Side-chain edits in a nanobody directed at 3-isopropylmalate dehydratase

A helical glutamine, set among aromatic and aliphatic side chains, marked the modelled site on the target, 3-isopropylmalate dehydratase from Mucilaginibacter. All structures and binding changes were computed predictions, not laboratory measurements.

Target sequence: MEIMDLYGKKIKIIDLQLAILQADDFRHYQLNGSDKAEYNRQQQAYWEDIYIKLMLLEQQQDNHETEKLD

Starting nanobody, numbered sequentially rather than by an antibody scheme: QVQLQESGGGTVQPGGSLKLSCSAAPEYFRRGILVGWFRQAPGQEREFVAGIRWTGGSTYYADSVKGRFTISRDNAMNAVYLQMNSVKAEDTAVYYCAAAPLPTDPNDPEQYFYWGQGTQVTVSS

Here is the predicted structure of the unmutated complex.
């Protein structure tokens, strides 16, 4: 199970639920200081993209599991 | 961009000790991050040495260094250390610090997102 990040890196997802929790944490993380504003924006954008991709994977898994049970 | 930086490399005699440090600019090590040390000798593939989860402090060691190397962290300095004791000639390599923000096998270098430039460790008489 893999996703691709904003820069073309393939990321293997070993534990989807834990990965979602960690991406959710990282997308809200901020360093203090006005000199960190650009860094915070770039990190937030990166982790938001990862989070969305992981949530889409989770939705596809849930739909696939439902179809199997039917 | 997160930049990892290693320091503390150098020349050490067999049986001696050396302490490597790793930090991030800007500060990066926090809950959920796995920090690892890898090494690469000339003509060899990059090899896992040791790893530490920032929270909980779980540690991982390659069999070749177990009992001789100790990985640790310092919350106040936001840094990770590799204490190398009883060093051997086969420990000669460039040592890399790396960080993995998502769950991964500690041994898999392709799952680490950020890498330092490396610091040379040379074990010689």
């Amino acid at each position: 199970m893999e996703i691709m990040d904003l820069y073309g890196k393939k990321i293997k997802i070993i534990d989807l639920q834990l990965a979602i929790l960690q991406a959710d944490d990282f997308r809200h993380y901020q360093l203090n200081g006005s000199d960190k504003a650009e860094y915070n924006r770039q990190q937030q954008a990166y982790w938001e993209d990862i989070y969305i991709k992981l949530m889409l994977l989770e939705q596809q898994q849930d739909n696939h599991e439902t179809e199997k049970l039917d | 961009q997160v930049q990892l930086q290693e320091s503390g490399g150098g020349t050490v005699q067999p049986g001696g000790s050396l302490k490597l440090s790793c930090s991030a600019a800007p500060e990066y090590f926090r809950r959920g991050i796995l920090v690892g040390w890898f090494r690469q000798a000339p003509g060899q593939e990059r090899e896992f040495v040791a790893g530490i989860r920032w929270t909980g402090g779980s540690t991982y060691y390659a069999d070749s260094v177990k009992g001789r190397f100790t990985i640790s962290r310092d919350n106040a300095m936001n840094a990770v250390y590799l204490q190398m004791n009883s060093v051997k000639a086969e420990d000669t390599a460039v040592y890399y610090c790396a960080a993995a923000p998502l769950p991964t096998d500690p041994n898999d270098p392709e799952q680490y997102f950020y890498w330092g430039q490396g610091t040379q460790v040379t074990v010689s008489s």

Initially, that glutamine, target Q22, hydrogen-bonded to the binder backbone at G32 in CDR1 and P101 in CDR3. CDR1 lay against target F26 and Y29, while CDR3 covered a patch including target I11, A19 and W47. Each variant was made by editing the current lead, which was replaced only when bettered.

Predicted affinity fell after P103->F. This CDR3 proline had rested against target D15, L18, A19 and Q22, whereas phenylalanine made only a backbone hydrogen bond to Q22. The larger ring probably fitted poorly against the helix.

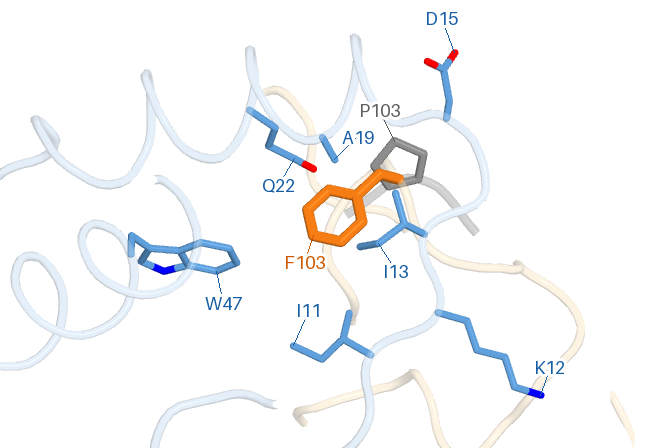
P103->F near target D15, A19 and Q22, with the old side chain gray, the new one orange and target residues blue. The close-ups each come from a single predicted structure, whose polar contacts are dashed; some don't hold up in repeat predictions, and the text doesn't count them.

G32->L/A100->S rendered the binder more potent in the prediction and became the current lead. Neither new residue touched the target steadily, but the pose shifted. Binder R31 took over from G32 in bonding to target Q22 and settled against target F26 and Y29. The benefit may have come from loop rearrangement, and neither edit could be credited alone.

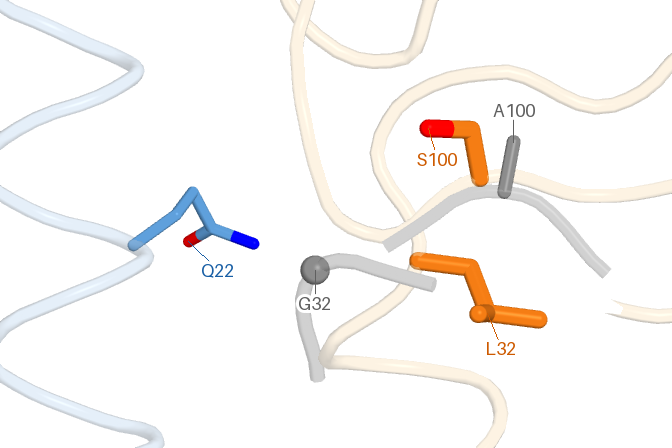
G32->L/A100->S with target Q22.

With R31->L in place, the binder was predicted to underperform the current lead. Leucine kept this CDR1 position's backbone bond to target Q22 and its packing against F26 and Y29. It could not form arginine's salt bridge to target D25, the likely cost.

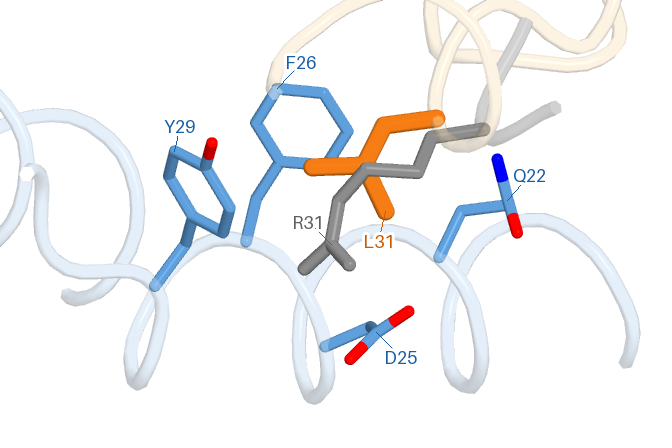
R31->L beside target Q22, D25, F26 and Y29.

F113->G was unfavorable for predicted binding. The CDR3 phenylalanine had lain against target I11, Y46 and W47. Glycine made no lasting contact, presumably leaving that hydrophobic patch uncovered, and neighboring binder Y112 lost its backbone bond to target K9.

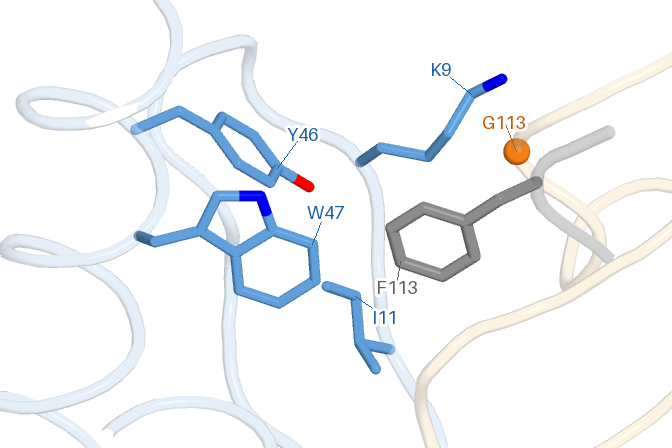
F113->G with target K9, I11, Y46 and W47.

The next variant carried R31->L/L102->D, and predicted affinity worsened sharply. No reliable pose emerged. Besides removing the salt bridge, the pair put a carboxylate where CDR3's L102 had met target I11, I13, A19 and W47, a nonpolar setting likely to penalize charge.

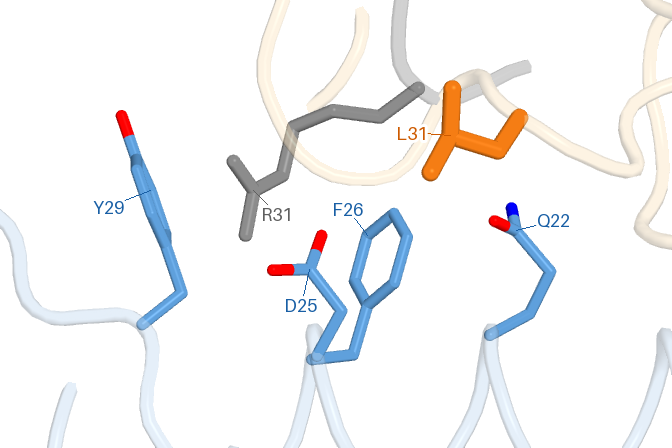
R31->L near target D25 and F26, with the variant overlaid on the earlier pose.

Computed affinity dropped steeply after P101->T. Threonine preserved the backbone bond to target Q22 and the contact with F26 but lost target W47, and binder Y112 again lost its bond to target K9. Proline's ring restricts the backbone and may have held CDR3 in shape.

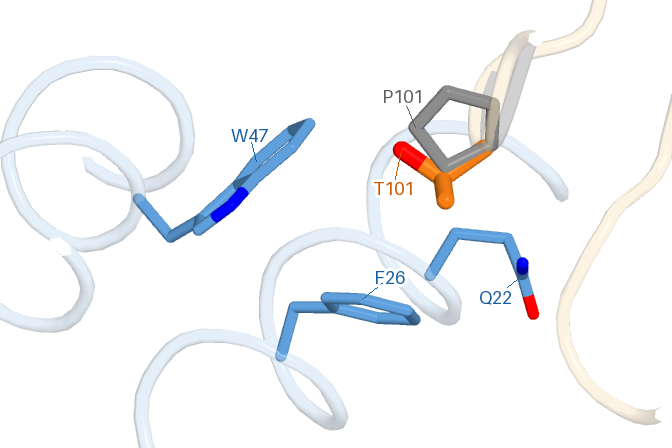
P101->T with target Q22, F26 and W47.

L102->F rendered the modelled binder far less potent. It could not be placed with confidence, although phenylalanine is also hydrophobic. The space leucine had filled among target I11, I13, A19 and W47 may have been too tight for a broad, rigid ring.

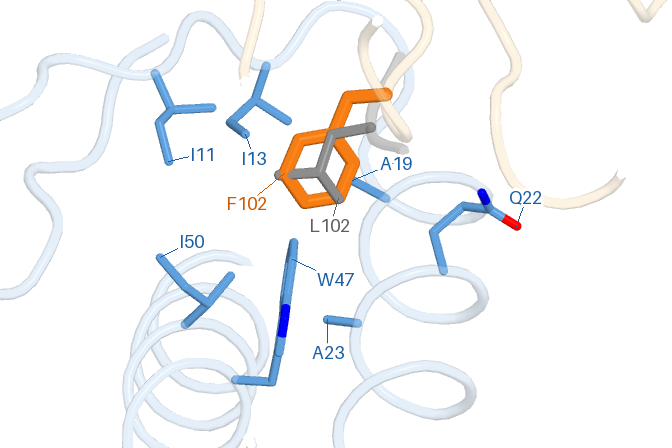
L102->F among target I11, I13, A19 and W47.

With W54->R in place, the binder outperformed the current lead in predicted binding and replaced it. The CDR2 tryptophan had made no stable target contact, and arginine only grazed target Q22, so the contacts did not explain the gain.

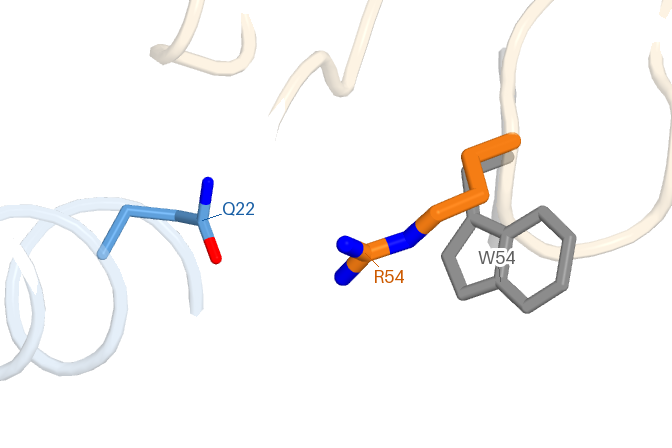
W54->R with target Q22.

P101->V/P103->G was strongly unfavorable for computed binding and left the pose uncertain. Binder P101 had contacted target Q22, F26 and W47, while P103 had shared a backbone hydrogen bond with target I14 and rested on D15, L18 and A19. Removing both prolines plausibly loosened the loop.

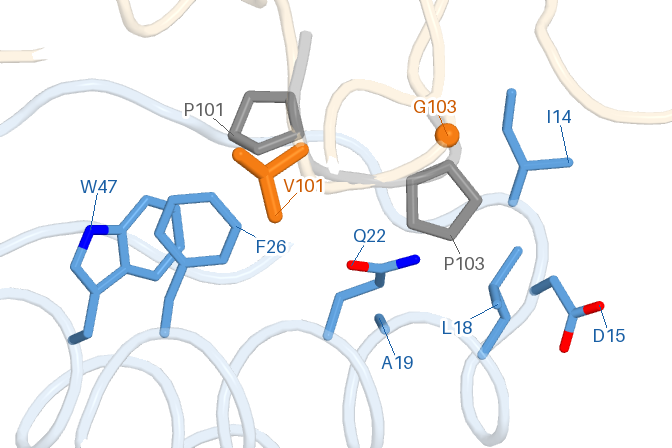
P101->V/P103->G with target I14, L18, Q22 and W47.

Y28->L/R31->G came next, and predicted affinity was roughly maintained, so the current lead stood. Binder position 28 moved from target Y29 and L31 to F26 and Y29. Glycine kept only the backbone bond to target Q22, while binder Q3 gained a hydrogen bond to target Y39. The salt bridge was thus dispensable here, perhaps because new contacts offset its loss.

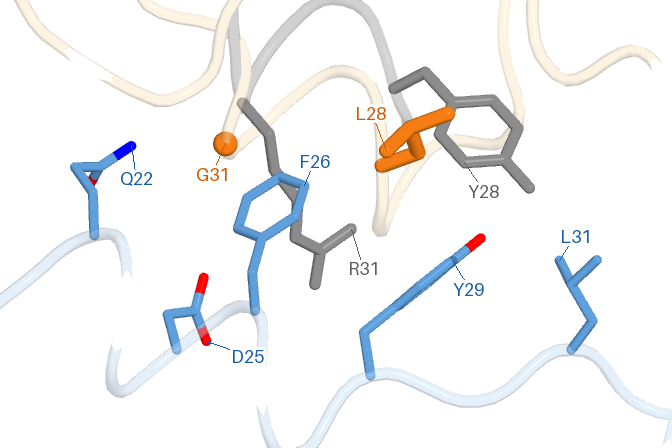
Y28->L/R31->G near target D25, F26, Y29 and L31.

Expected affinity was greatly reduced after T104->D/Y114->R, with no dependable pose. In CDR3, T104 had only brushed target residues I11 to I14, and Y114 had skimmed target F26 and W47. New charges beside nonpolar groups may have been costly, but such light contacts left the size of the loss unexplained.

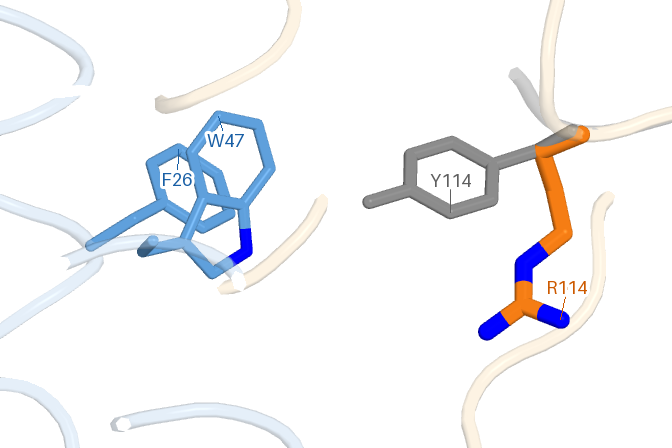
Y114->R near target F26 and W47, with the variant overlaid on the earlier pose.

I33->Q left predicted potency about the same and was not retained. Like isoleucine, glutamine at this CDR1 position lay against target L18 and Q22, and it added a hydrogen bond to Q22. That bond may merely have repaid the cost of taking an amide out of water.

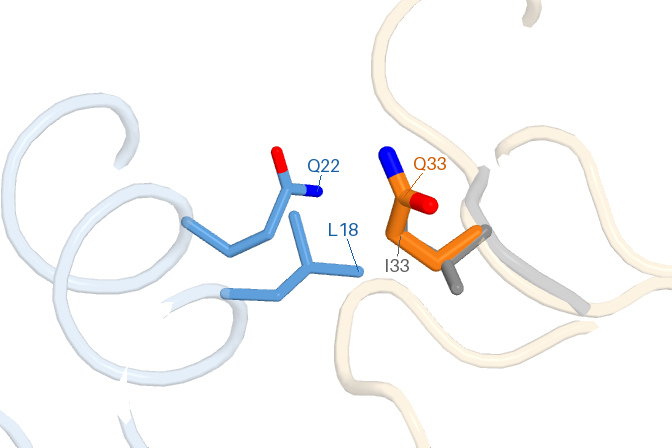
I33->Q with target L18 and Q22.

With I33->K/P103->F in place, the binder fell far short of the current lead in computed binding, and its placement was unresolved. Lysine brought charge to a position beside target L18, and phenylalanine replaced the proline bonded to target I14. Either could have contributed.

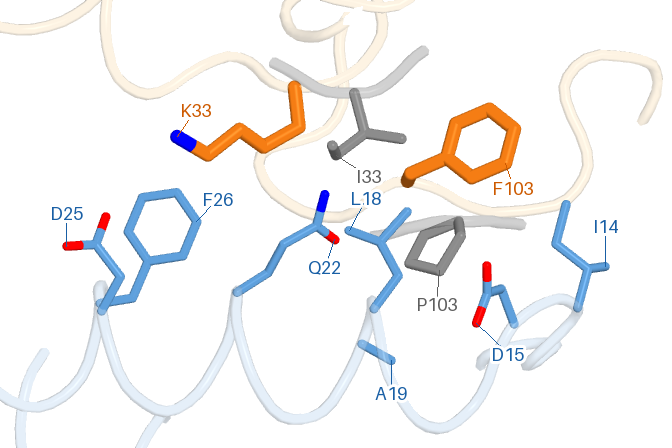
I33->K/P103->F near target I14, L18, A19 and Q22.

R31->L/P103->F was highly unfavorable for predicted binding and yielded no trustworthy pose. Each edit had already set back an earlier lead. Together they presumably sacrificed both the salt bridge to target D25 and proline's close fit against target D15, L18 and A19.

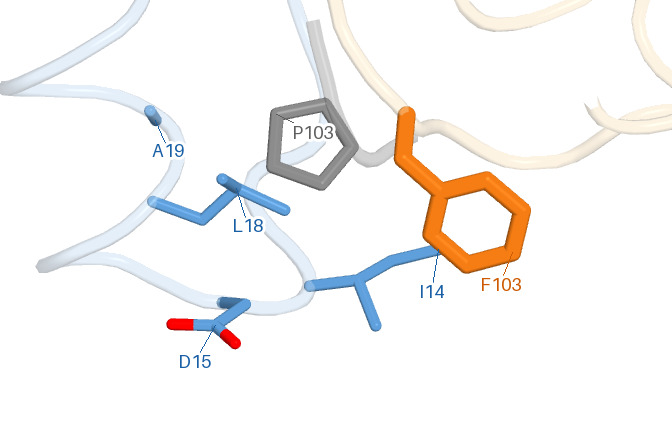
P103->F with target I14, D15, L18 and A19.

Y28->F/D105->S followed, and predicted affinity improved greatly, making this the current lead. Lacking tyrosine's hydroxyl, binder F28 packed against target F26 and Y29 instead of Y29 and L31. In CDR3, position 105 exchanged a faint contact with target K12 for one with I14. Binder Y114 also gained packing on target F26, and binder Q3 a hydrogen bond to target Y39, although binder L102 lost target I11 and I13. Closer aromatic packing was a plausible cause, but the edits were not tested separately.

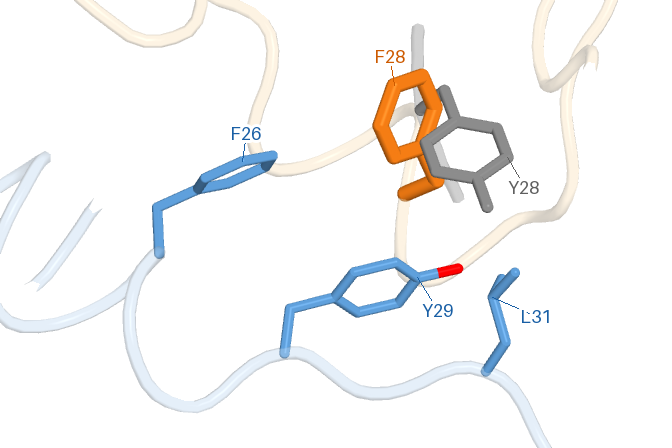
Y28->F with target F26, Y29 and L31.

Modelled affinity was much reduced after L102->D, and no convincing pose remained. Leucine had still contacted target A19 and W47. Aspartate alone thus sufficed for a large loss, probably because burying its charge there was expensive.

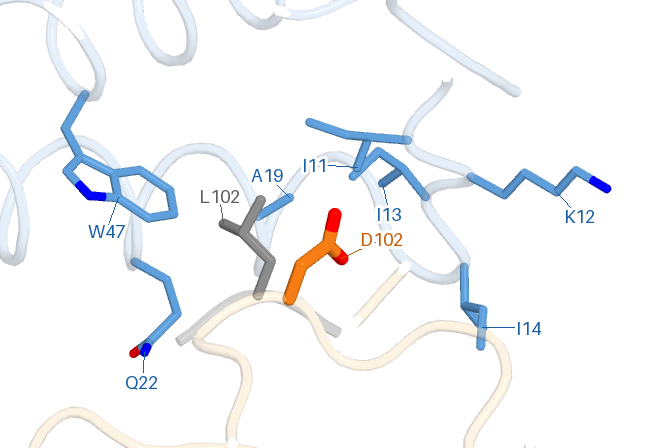
L102->D near target A19 and W47, with the variant overlaid on the earlier pose.

F28->N/L102->S rendered the binder far less potent in the prediction, with no well-defined pose. Small polar residues replaced the ring against target F26 and Y29 and the leucine against target A19 and W47, probably weakening two hydrophobic contacts at once.

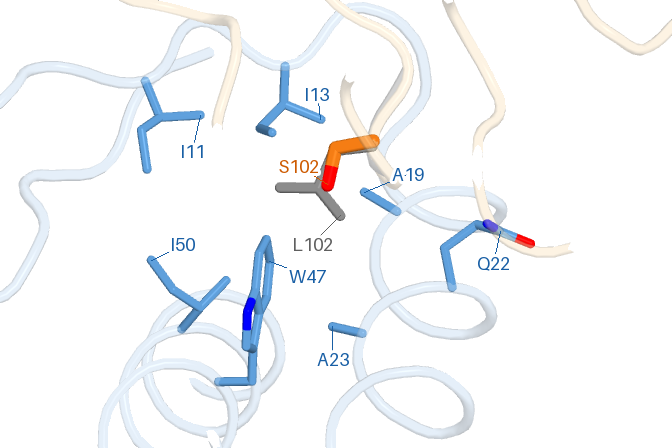
L102->S near target A19 and W47, with the variant superposed on the earlier pose.

With P101->I/P103->I in place, the binder was predicted to trail the current lead by a wide margin. Binder I101 still reached target Q22, F26 and W47. Binder I103 touched target I14 and L18 but lost the backbone bond to I14 and the packing on D15 and A19. Hydrophobic bulk apparently could not replace proline's geometry.

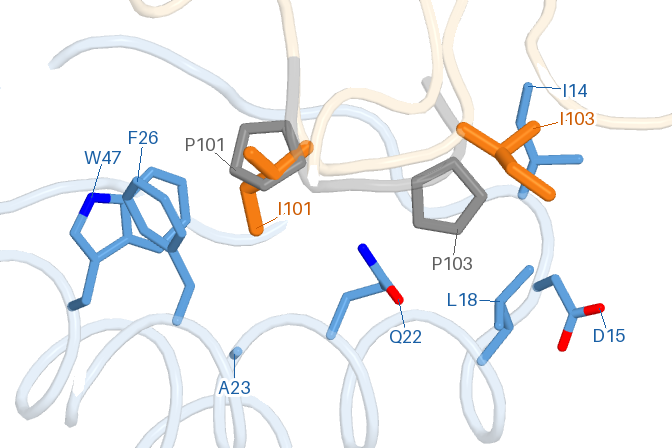
P101->I/P103->I with target I14, L18, Q22, F26 and W47.

R31->E was unfavorable for computed binding. Glutamate kept the backbone bond to target Q22 and the contact with F26, but lost target Y29. It also set a negative charge near target D25, likely turning attraction into repulsion.

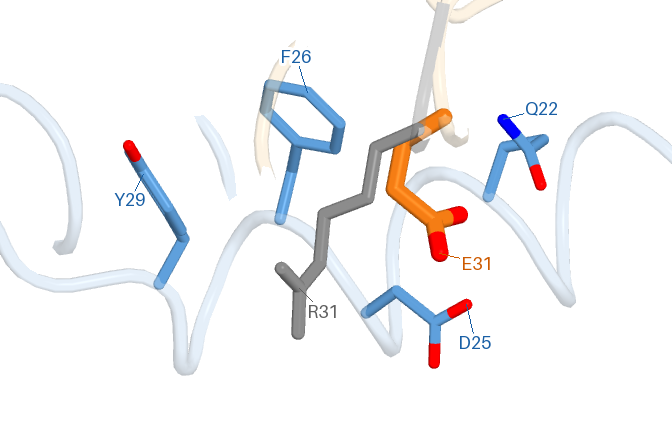
R31->E beside target Q22, D25, F26 and Y29.

The best design overall carried Y28->F/G32->L/W54->R/A100->S/D105->S. It was predicted to bind far better than the starting nanobody, with a confidently modelled interface.

Final sequence: QVQLQESGGGTVQPGGSLKLSCSAAPEFFRRLILVGWFRQAPGQEREFVAGIRRTGGSTYYADSVKGRFTISRDNAMNAVYLQMNSVKAEDTAVYYCAASPLPTSPNDPEQYFYWGQGTQVTVSS

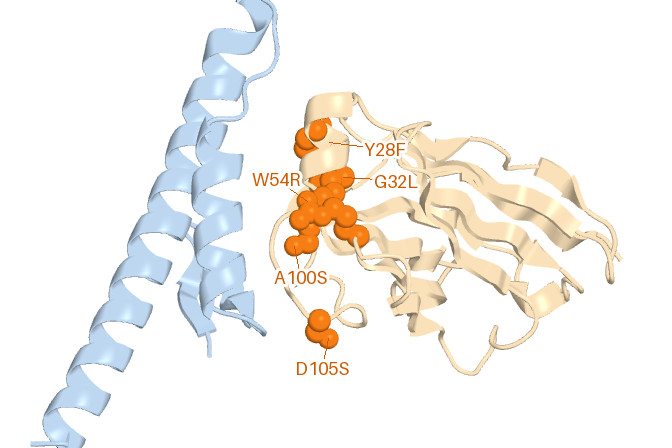
The final complex, with the target pale blue, the binder pale orange and side chains that differ from the start as orange spheres.

For this target, the predictions favored a conformationally restricted, hydrophobic CDR3. Binder P101 lay against target F26 and W47 with its backbone bonded to Q22, binder L102 met target A19 and W47, and binder P103 paired with the backbone of target I14. A large nonpolar group, binder F113, covered target I11, Y46 and W47. In CDR1, the favored design placed phenylalanine at 28 against target F26 and Y29, and arginine at 31 opposite target D25, while position 33 accepted isoleucine or glutamine. Binder L32, R54, S100 and S105 accompanied predicted gains despite little direct contact. The predictions argued against replacing either proline, putting a polar, charged or aromatic residue at binder position 102, removing the side chain at 113, or facing target D25 with an acid.